# Fitting a minibinder to the ArsD surface

A binding site that mixes hydrocarbon, exposed backbone and polar groups poses a chemical problem: a partner must cover the nonpolar parts without burying hydrogen-bonding groups that it cannot satisfy. One such site lies on the arsenical resistance operon repressor ArsD from Bacillales, where helices and loops place leucine, proline and glycine beside amides and a carboxylate. The binder is a helical protein of 78 residues that meets this surface with its second and third helices.

Target sequence: MAKIRIYDPALCCPTGVCGPSVDPELTRIATALFMLEKKGADVARYNLGSEPQAFIDEKNVNQLLNDKGTEALPVVVVNDKVELTGKYPTNEQLAKWTGISVQELTKEPKKMKGIELL

Starting binder: SYEIDYLINESKALIRLLKLYASRRLVRAIERILRKLMRAAEEFARKHPDAKVEQDIINSLTVLIIILKQVIRFERAQ

Modelled complex:
Amino acid sequence: MAKIRIYDPALCCPTGVCGPSVDPELTRIATALFMLEKKGADVARYNLGSEPQAFIDEKNVNQLLNDKGTEALPVVVVNDKVELTGKYPTNEQLAKWTGISVQELTKEPKKMKGIELL
Amino acid sequence: SYEIDYLINESKALIRLLKLYASRRLVRAIERILRKLMRAAEEFARKHPDAKVEQDIINSLTVLIIILKQVIRFERAQ
């Protein structure tokens, strides 16, 4: 099971659900990463607007920011190697790296849905 | 070095701008990063210069400036 680290730009809405509109791509990746974490995958996500130190400390991300600026974000690091720049991984890519099925990455647990509705 | 001093001063100016838009918690986090880089720069100046150490400091200050500009843009849009 691979180590996955995702380095986000400064985002207004990391869940994709902030206010009256929904961003399906941000919602998809947030759901997938939440499910991966619940299944015990080694995943972490960093936001530039709240966790700037992480972007300086990860040398590959530091170098990409030096070379390309913030257009390099999001950056996906898998097992300490940059796999993606400028886009989020697909559920198929996440399934390939973790061995957790695409179907499991699209489901929200009932407890999480209840919390969101309250 | 003149380049390091320039980048430190630019970072300080951007932090002053960031204070107009961002939370104290975020400003403090960025100020902590700058202080660590300034201490590294002082140690580099006291020790005999090493081109790799100097370049590492320049790279990190450059990235801090990139971060500052992006965070300011985001916070202004809020």

All structures and changes in binding described here are computed predictions, not measurements. Each mutant is compared with its parent, the best design up to that point.

## 1. I33T and Q70E

In binder helix 2, I33 rests against target P52, Q53 and I56. In helix 3, Q70 contacts target L48 and T70 and hydrogen-bonds to the latter. With both replacements, the model finds binding far more likely, and this mutant becomes the parent.

T33 forms a hydrogen bond to target Q53, while E70 keeps the packing of Q70 without its hydrogen bond. Binder A29, N59 and L64 gain packing against target P52, N66 and I56, respectively. The helices may seat better, but neither replacement can be credited alone.

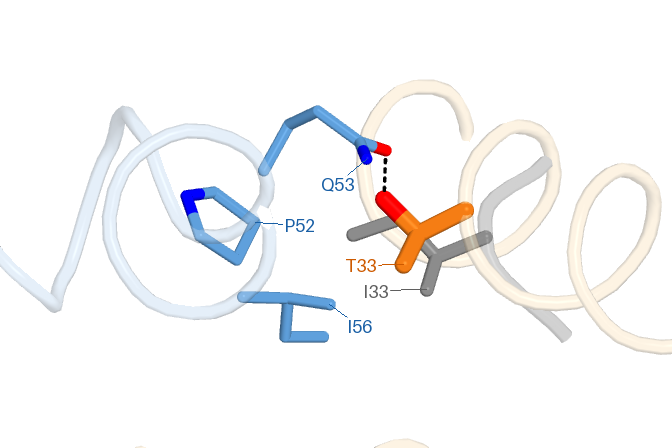
I33T is shown with the old side chain in gray, the new one in orange, and target P52, Q53 and I56 in blue. Dashes in these pictures mark polar contacts in a single prediction; only those that persist from model to model count as bonds in the text.

## 2. S60Y

The hydroxyl-bearing S60 of binder helix 3 hydrogen-bonds to target N62. The tyrosine mutant is predicted to be far less likely to bind, so serine stays. No reliable bound structure emerges. Tyrosine also has a hydroxyl, but carries it beyond a rigid ring that probably cannot fit where serine does.

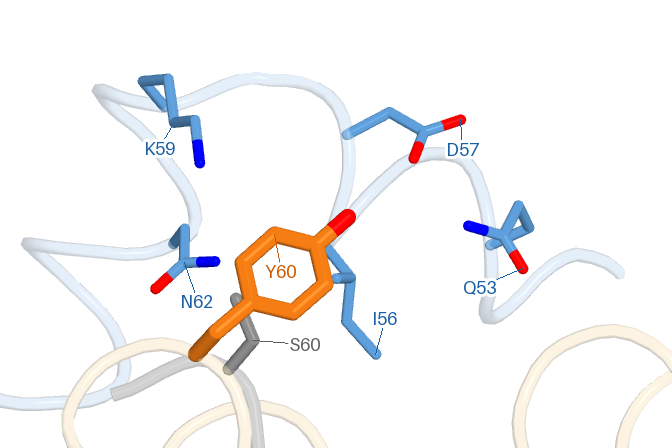
S60Y is laid onto the parent's pose near target I56, D57 and N62.

## 3. V63L and I67L

On binder helix 3, V63 touches target I56, N62, L65 and N66, and I67 touches target L48, P52 and I56. Two leucines make binding far less likely by the model, and neither is kept.

L63 loses target N66, L67 retains only target L48, and binder N59 also loses its packing against target N66. Hydrophobic character is preserved, which suggests a problem of shape: leucine branches farther from the backbone than valine or isoleucine. Either replacement could be responsible.

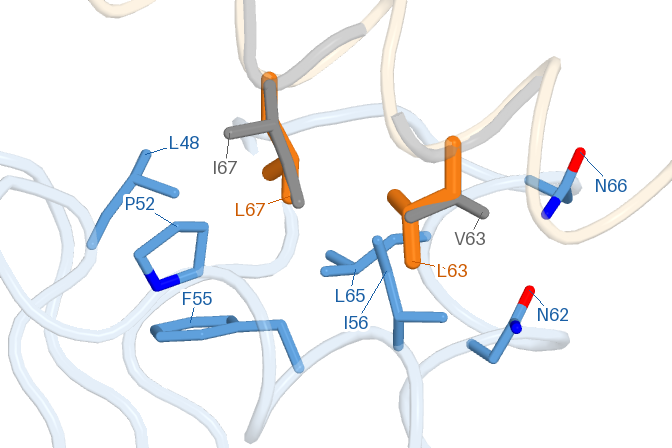
V63L and I67L are shown with target L48, P52, I56, N62, L65 and N66.

## 4. I30K

Binder I30, in helix 2, lies against the ring of target P52. The model rates the lysine mutant far less likely to bind, and the parent stands.

K30 contacts target G49 and hydrogen-bonds to its backbone, and binder I66 gains target L65. However, binder L26 and A29 lose their packing, and T33 loses its bond to target Q53. One new hydrogen bond apparently cannot repay this disruption along helix 2.

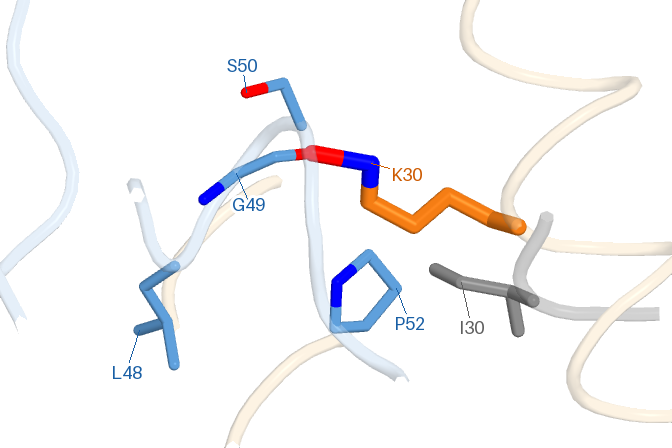
I30K is shown beside target L48, G49, S50 and P52.

## 5. N59S and I67F

Binder N59 meets target N66 through packing and a backbone hydrogen bond, while I67 covers target L48, P52 and I56. This double mutant is far less likely to bind, according to the model, and is set aside.

S59 keeps only the backbone bond, and F67 contacts target L48, G49 and P52. Helix 3 gains contacts through V63, I66 and V71, but helix 2 loses those of L26, A29 and I30. The phenyl ring may prop helix 2 away, although its effect is not separated from that of N59S.

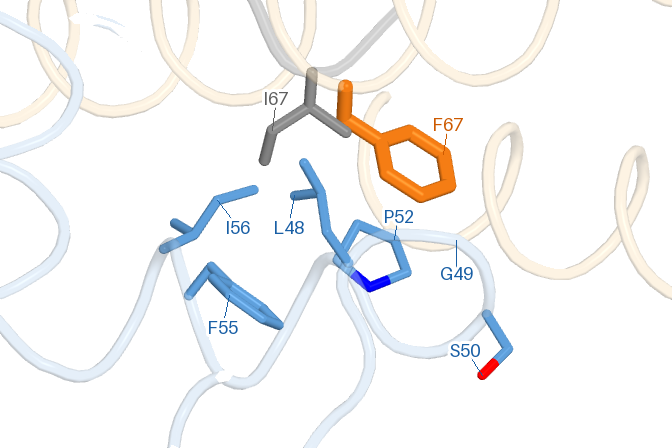
I67F is shown among target L48, G49, P52, F55 and I56.

## 6. T33S

Binder T33 both touches and hydrogen-bonds to target Q53. Removing its methyl group gives a mutant that the model considers more likely to bind, and it becomes the parent.

S33 retains the hydrogen bond without the packing. Binder V63, I67 and V71 lose contact with target N66, I56 and L48, respectively, so the contacts do not explain the gain. Possibly the smaller side chain places its hydroxyl more easily.

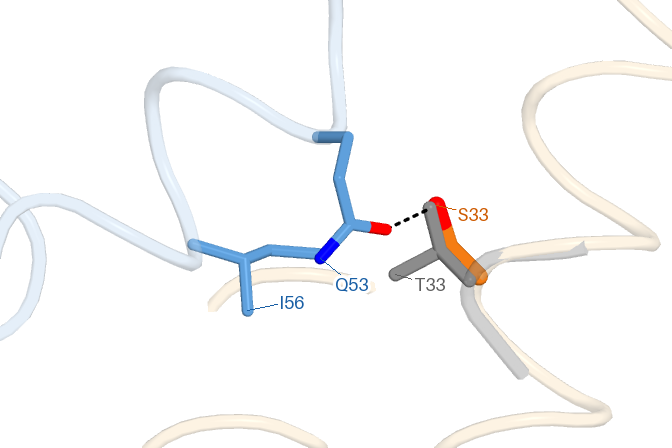
T33S is shown with target Q53 and I56.

## 7. L26S

L26 in binder helix 2 covers G49 in a target loop. With serine here, predicted binding is far less likely, and the replacement is dropped. The mutant cannot be placed on the target with confidence. Glycine leaves its backbone exposed, and serine is probably too short and polar to cover it.

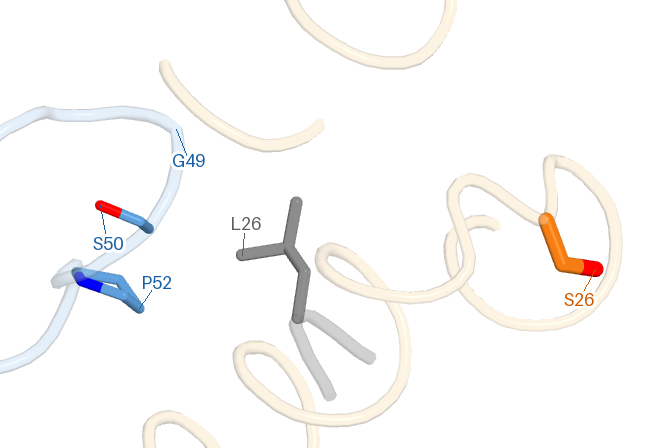
L26S is laid onto the parent's pose beside target G49, S50 and P52.

## 8. L26I

The same binder leucine, lying over target G49, is exchanged for its isomer. By the model, this mutant is more likely to bind, and I26 is carried forward.

I26 still covers target G49. Binder A29 gains target S50 and binder V71 gains target L48 and G49, although V63 loses target I56. The different branching may let both helices settle against the loop while preserving its nonpolar cover.

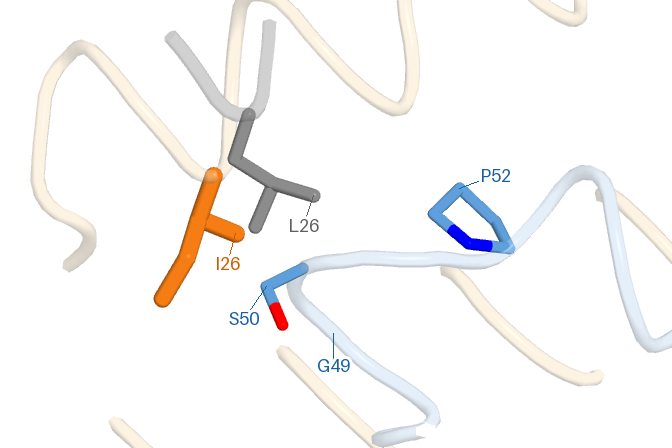
L26I is shown beside target G49, S50 and P52.

## 9. K52E

K52, in binder helix 3, has no persistent contact with the target. Reversing its charge leaves the modelled likelihood of binding about the same, and the parent is retained. E52 likewise finds no partner, which probably explains the tolerance. Binder N59 loses its packing against target N66 at no evident cost.

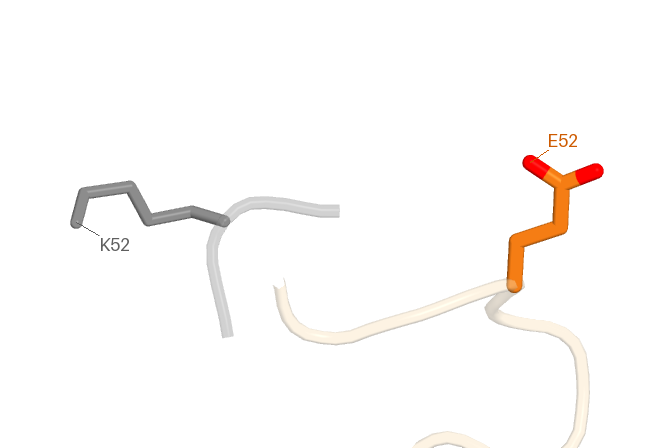
K52E is shown with the parent laid onto the mutant's pose and no target residue near enough to draw.

## 10. V63Y

In the current parent, V63 sits against N62 and L65 on a target helix. Tyrosine makes the design far less likely to bind in the model, so valine remains. There is no dependable pose to inspect. A reasonable inference, consistent with the earlier mutant containing V63L, is that this position has little spare room.

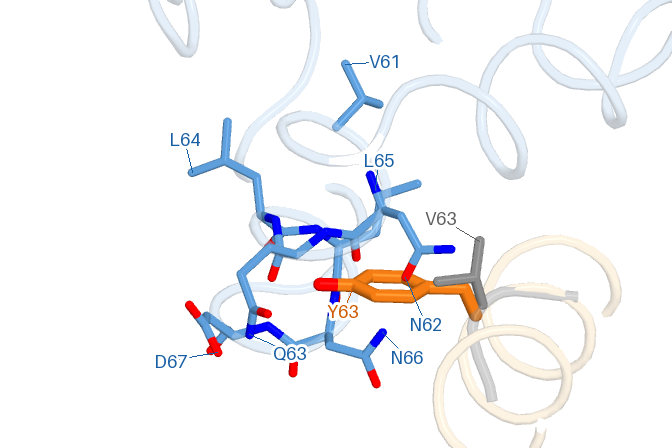
V63Y is laid onto the parent's pose near target N62, L65 and N66.

## 11. E70W

Binder E70 lies against target L48 and T70. The tryptophan mutant is computed to be far less likely to bind and is not kept.

The binder shifts, and W70 contacts a different set of target residues: F34, M35, E108 and P109. Binder V71 leaves target L48 and G49, and F74 loses target A10. The large indole seems to be accommodated only at the expense of the original fit.

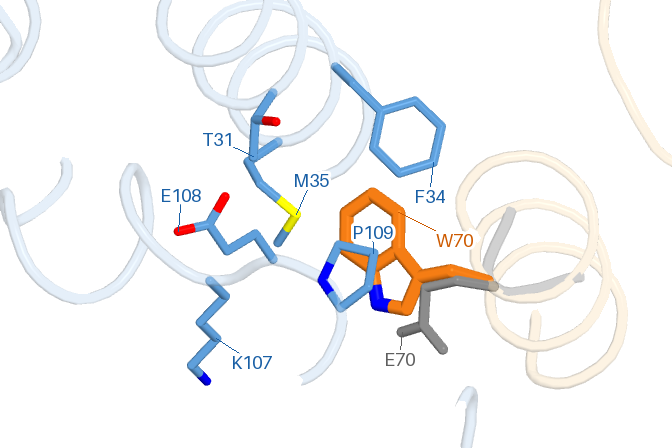
E70W is shown near target F34, M35, E108 and P109, with the parent laid onto the mutant's pose.

## 12. E70K

Lysine reverses the charge of binder E70 where it meets target L48 and T70. Binding becomes far less likely by the model, and glutamate stays. The prediction yields no trustworthy complex. Positive charge or extra length may be unwelcome, but E70 has no salt bridge whose loss would explain the result.

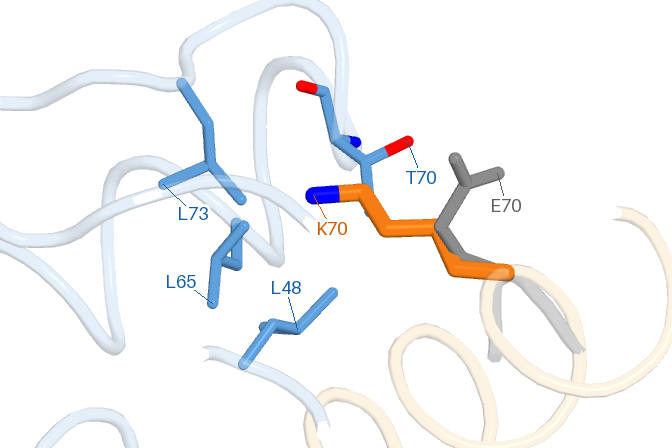
E70K is laid onto the parent's pose near target L48, L65, T70 and L73.

## 13. K36R

K36, in binder helix 2, forms a salt bridge with target D57. The model finds the arginine mutant about as likely to bind as the parent, which is retained. R36 gives up the bridge and rests against target Q53. The new contact may compensate, or the bridge may contribute little, as is common for ion pairs exposed to water.

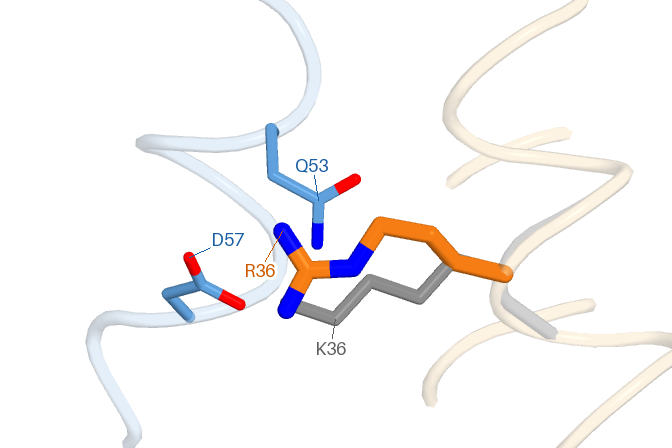
K36R is shown with target Q53 and D57.

## 14. E70H and V71L

Binder E70 touches target L48 and T70, and its neighbor V71 touches target L48 and G49. Together the replacements make predicted binding less likely, and neither is adopted.

H70 keeps the packing and adds a hydrogen bond to target T70, while L71 loses target L48. Binder A29 and N59 lose packing against target S50 and N66, respectively. These losses may outweigh the new bond, though the cost cannot be assigned to one replacement.

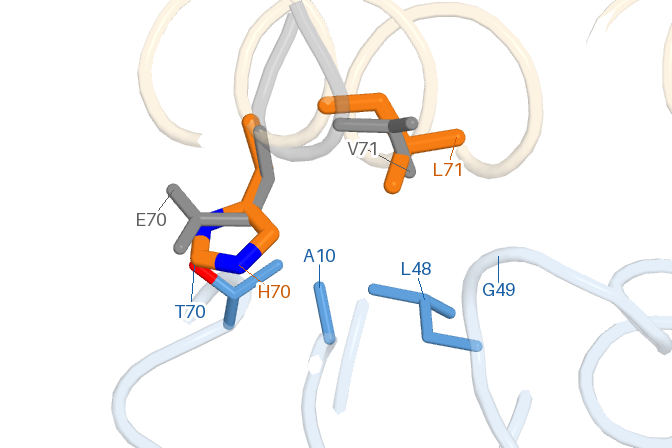
E70H and V71L are shown with target A10, L48, G49 and T70.

## 15. R25Q and I66N

Both binder residues lie at the rim: R25 in helix 2 grazes target S50, and I66 in helix 3 brushes target L65, N66, G69 and T70. The model judges this mutant far less likely to bind, leaving the parent in place.

The pose moves. Q25 has no lasting contact, and binder N66 only skims target L65 and T70. Binder A29 loses target S50, and binder T62 loses target N66. Such light contacts explain little, but asparagine's low helix propensity or the loss of arginine's charge could contribute.

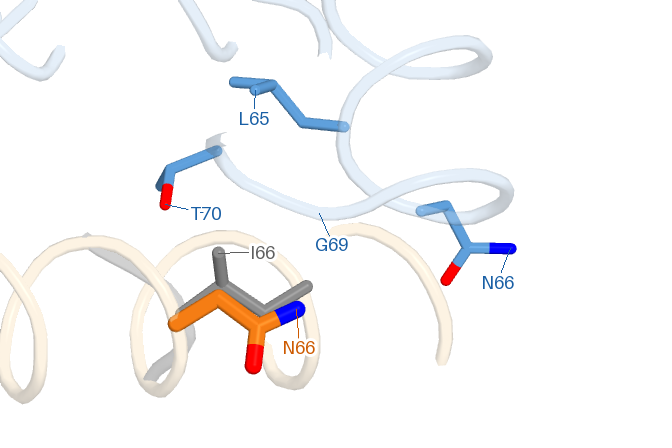
I66N is shown near target L65, N66, G69 and T70.

## 16. S11I and R25K

S11, in binder helix 1, makes no regular contact with the target, and R25 only just reaches target S50. The predicted likelihood of binding is essentially unchanged, so the parent stands.

I11 remains out of contact, K25 still grazes target S50, and binder N59 loses its packing against target N66. The pair is probably tolerated because one replacement is outside the interface and the other conserves charge at its edge.

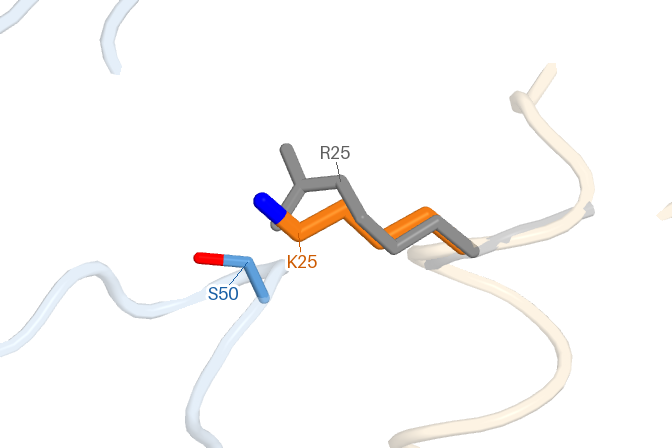
R25K is shown beside target S50.

## The resulting design

The best design of the series carries L26I, I33S and Q70E, and by the model it is far more likely to bind than the starting binder. Its interface is predicted with confidence.

Final sequence: SYEIDYLINESKALIRLLKLYASRRIVRAIERSLRKLMRAAEEFARKHPDAKVEQDIINSLTVLIIILKEVIRFERAQ

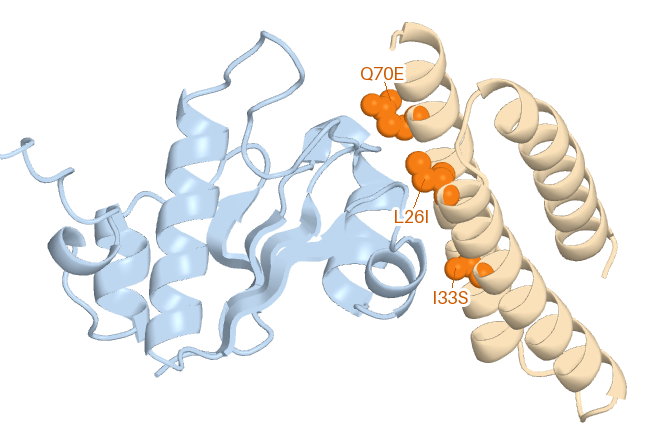
The whole final complex is shown with the target in pale blue, the binder in pale orange, and side chains that differ from the start as orange spheres.

## What ArsD asks of a binder

On binder helix 2, the predictions favor nonpolar cover for target G49, S50 and P52, supplied by I26, A29 and I30. Farther along, they favor a small hydroxyl residue at position 33 to bond with target Q53, serine ranking above threonine. Binder K36 pairs with target D57, although arginine serves about equally without that bridge.

On binder helix 3, the favored arrangement has N59 and T62 against target N66 and a small S60 bonded to target N62. Aliphatic V63, L64, I67 and V71 form a strip across target L48, G49, P52, I56, N62 and L65, while F74 covers target A10, L11 and C12. At binder position 70, glutamate is strongly preferred to tryptophan or lysine.

The predictions also argue against tyrosine at binder positions 60 and 63, serine at 26 and lysine at 30. Reshaping I67 or V71, or making I66 polar, calls for caution, though that evidence comes only from double mutants. Overall, the model favors side chains that let both helices lie against the target together, even over those that add a contact of their own.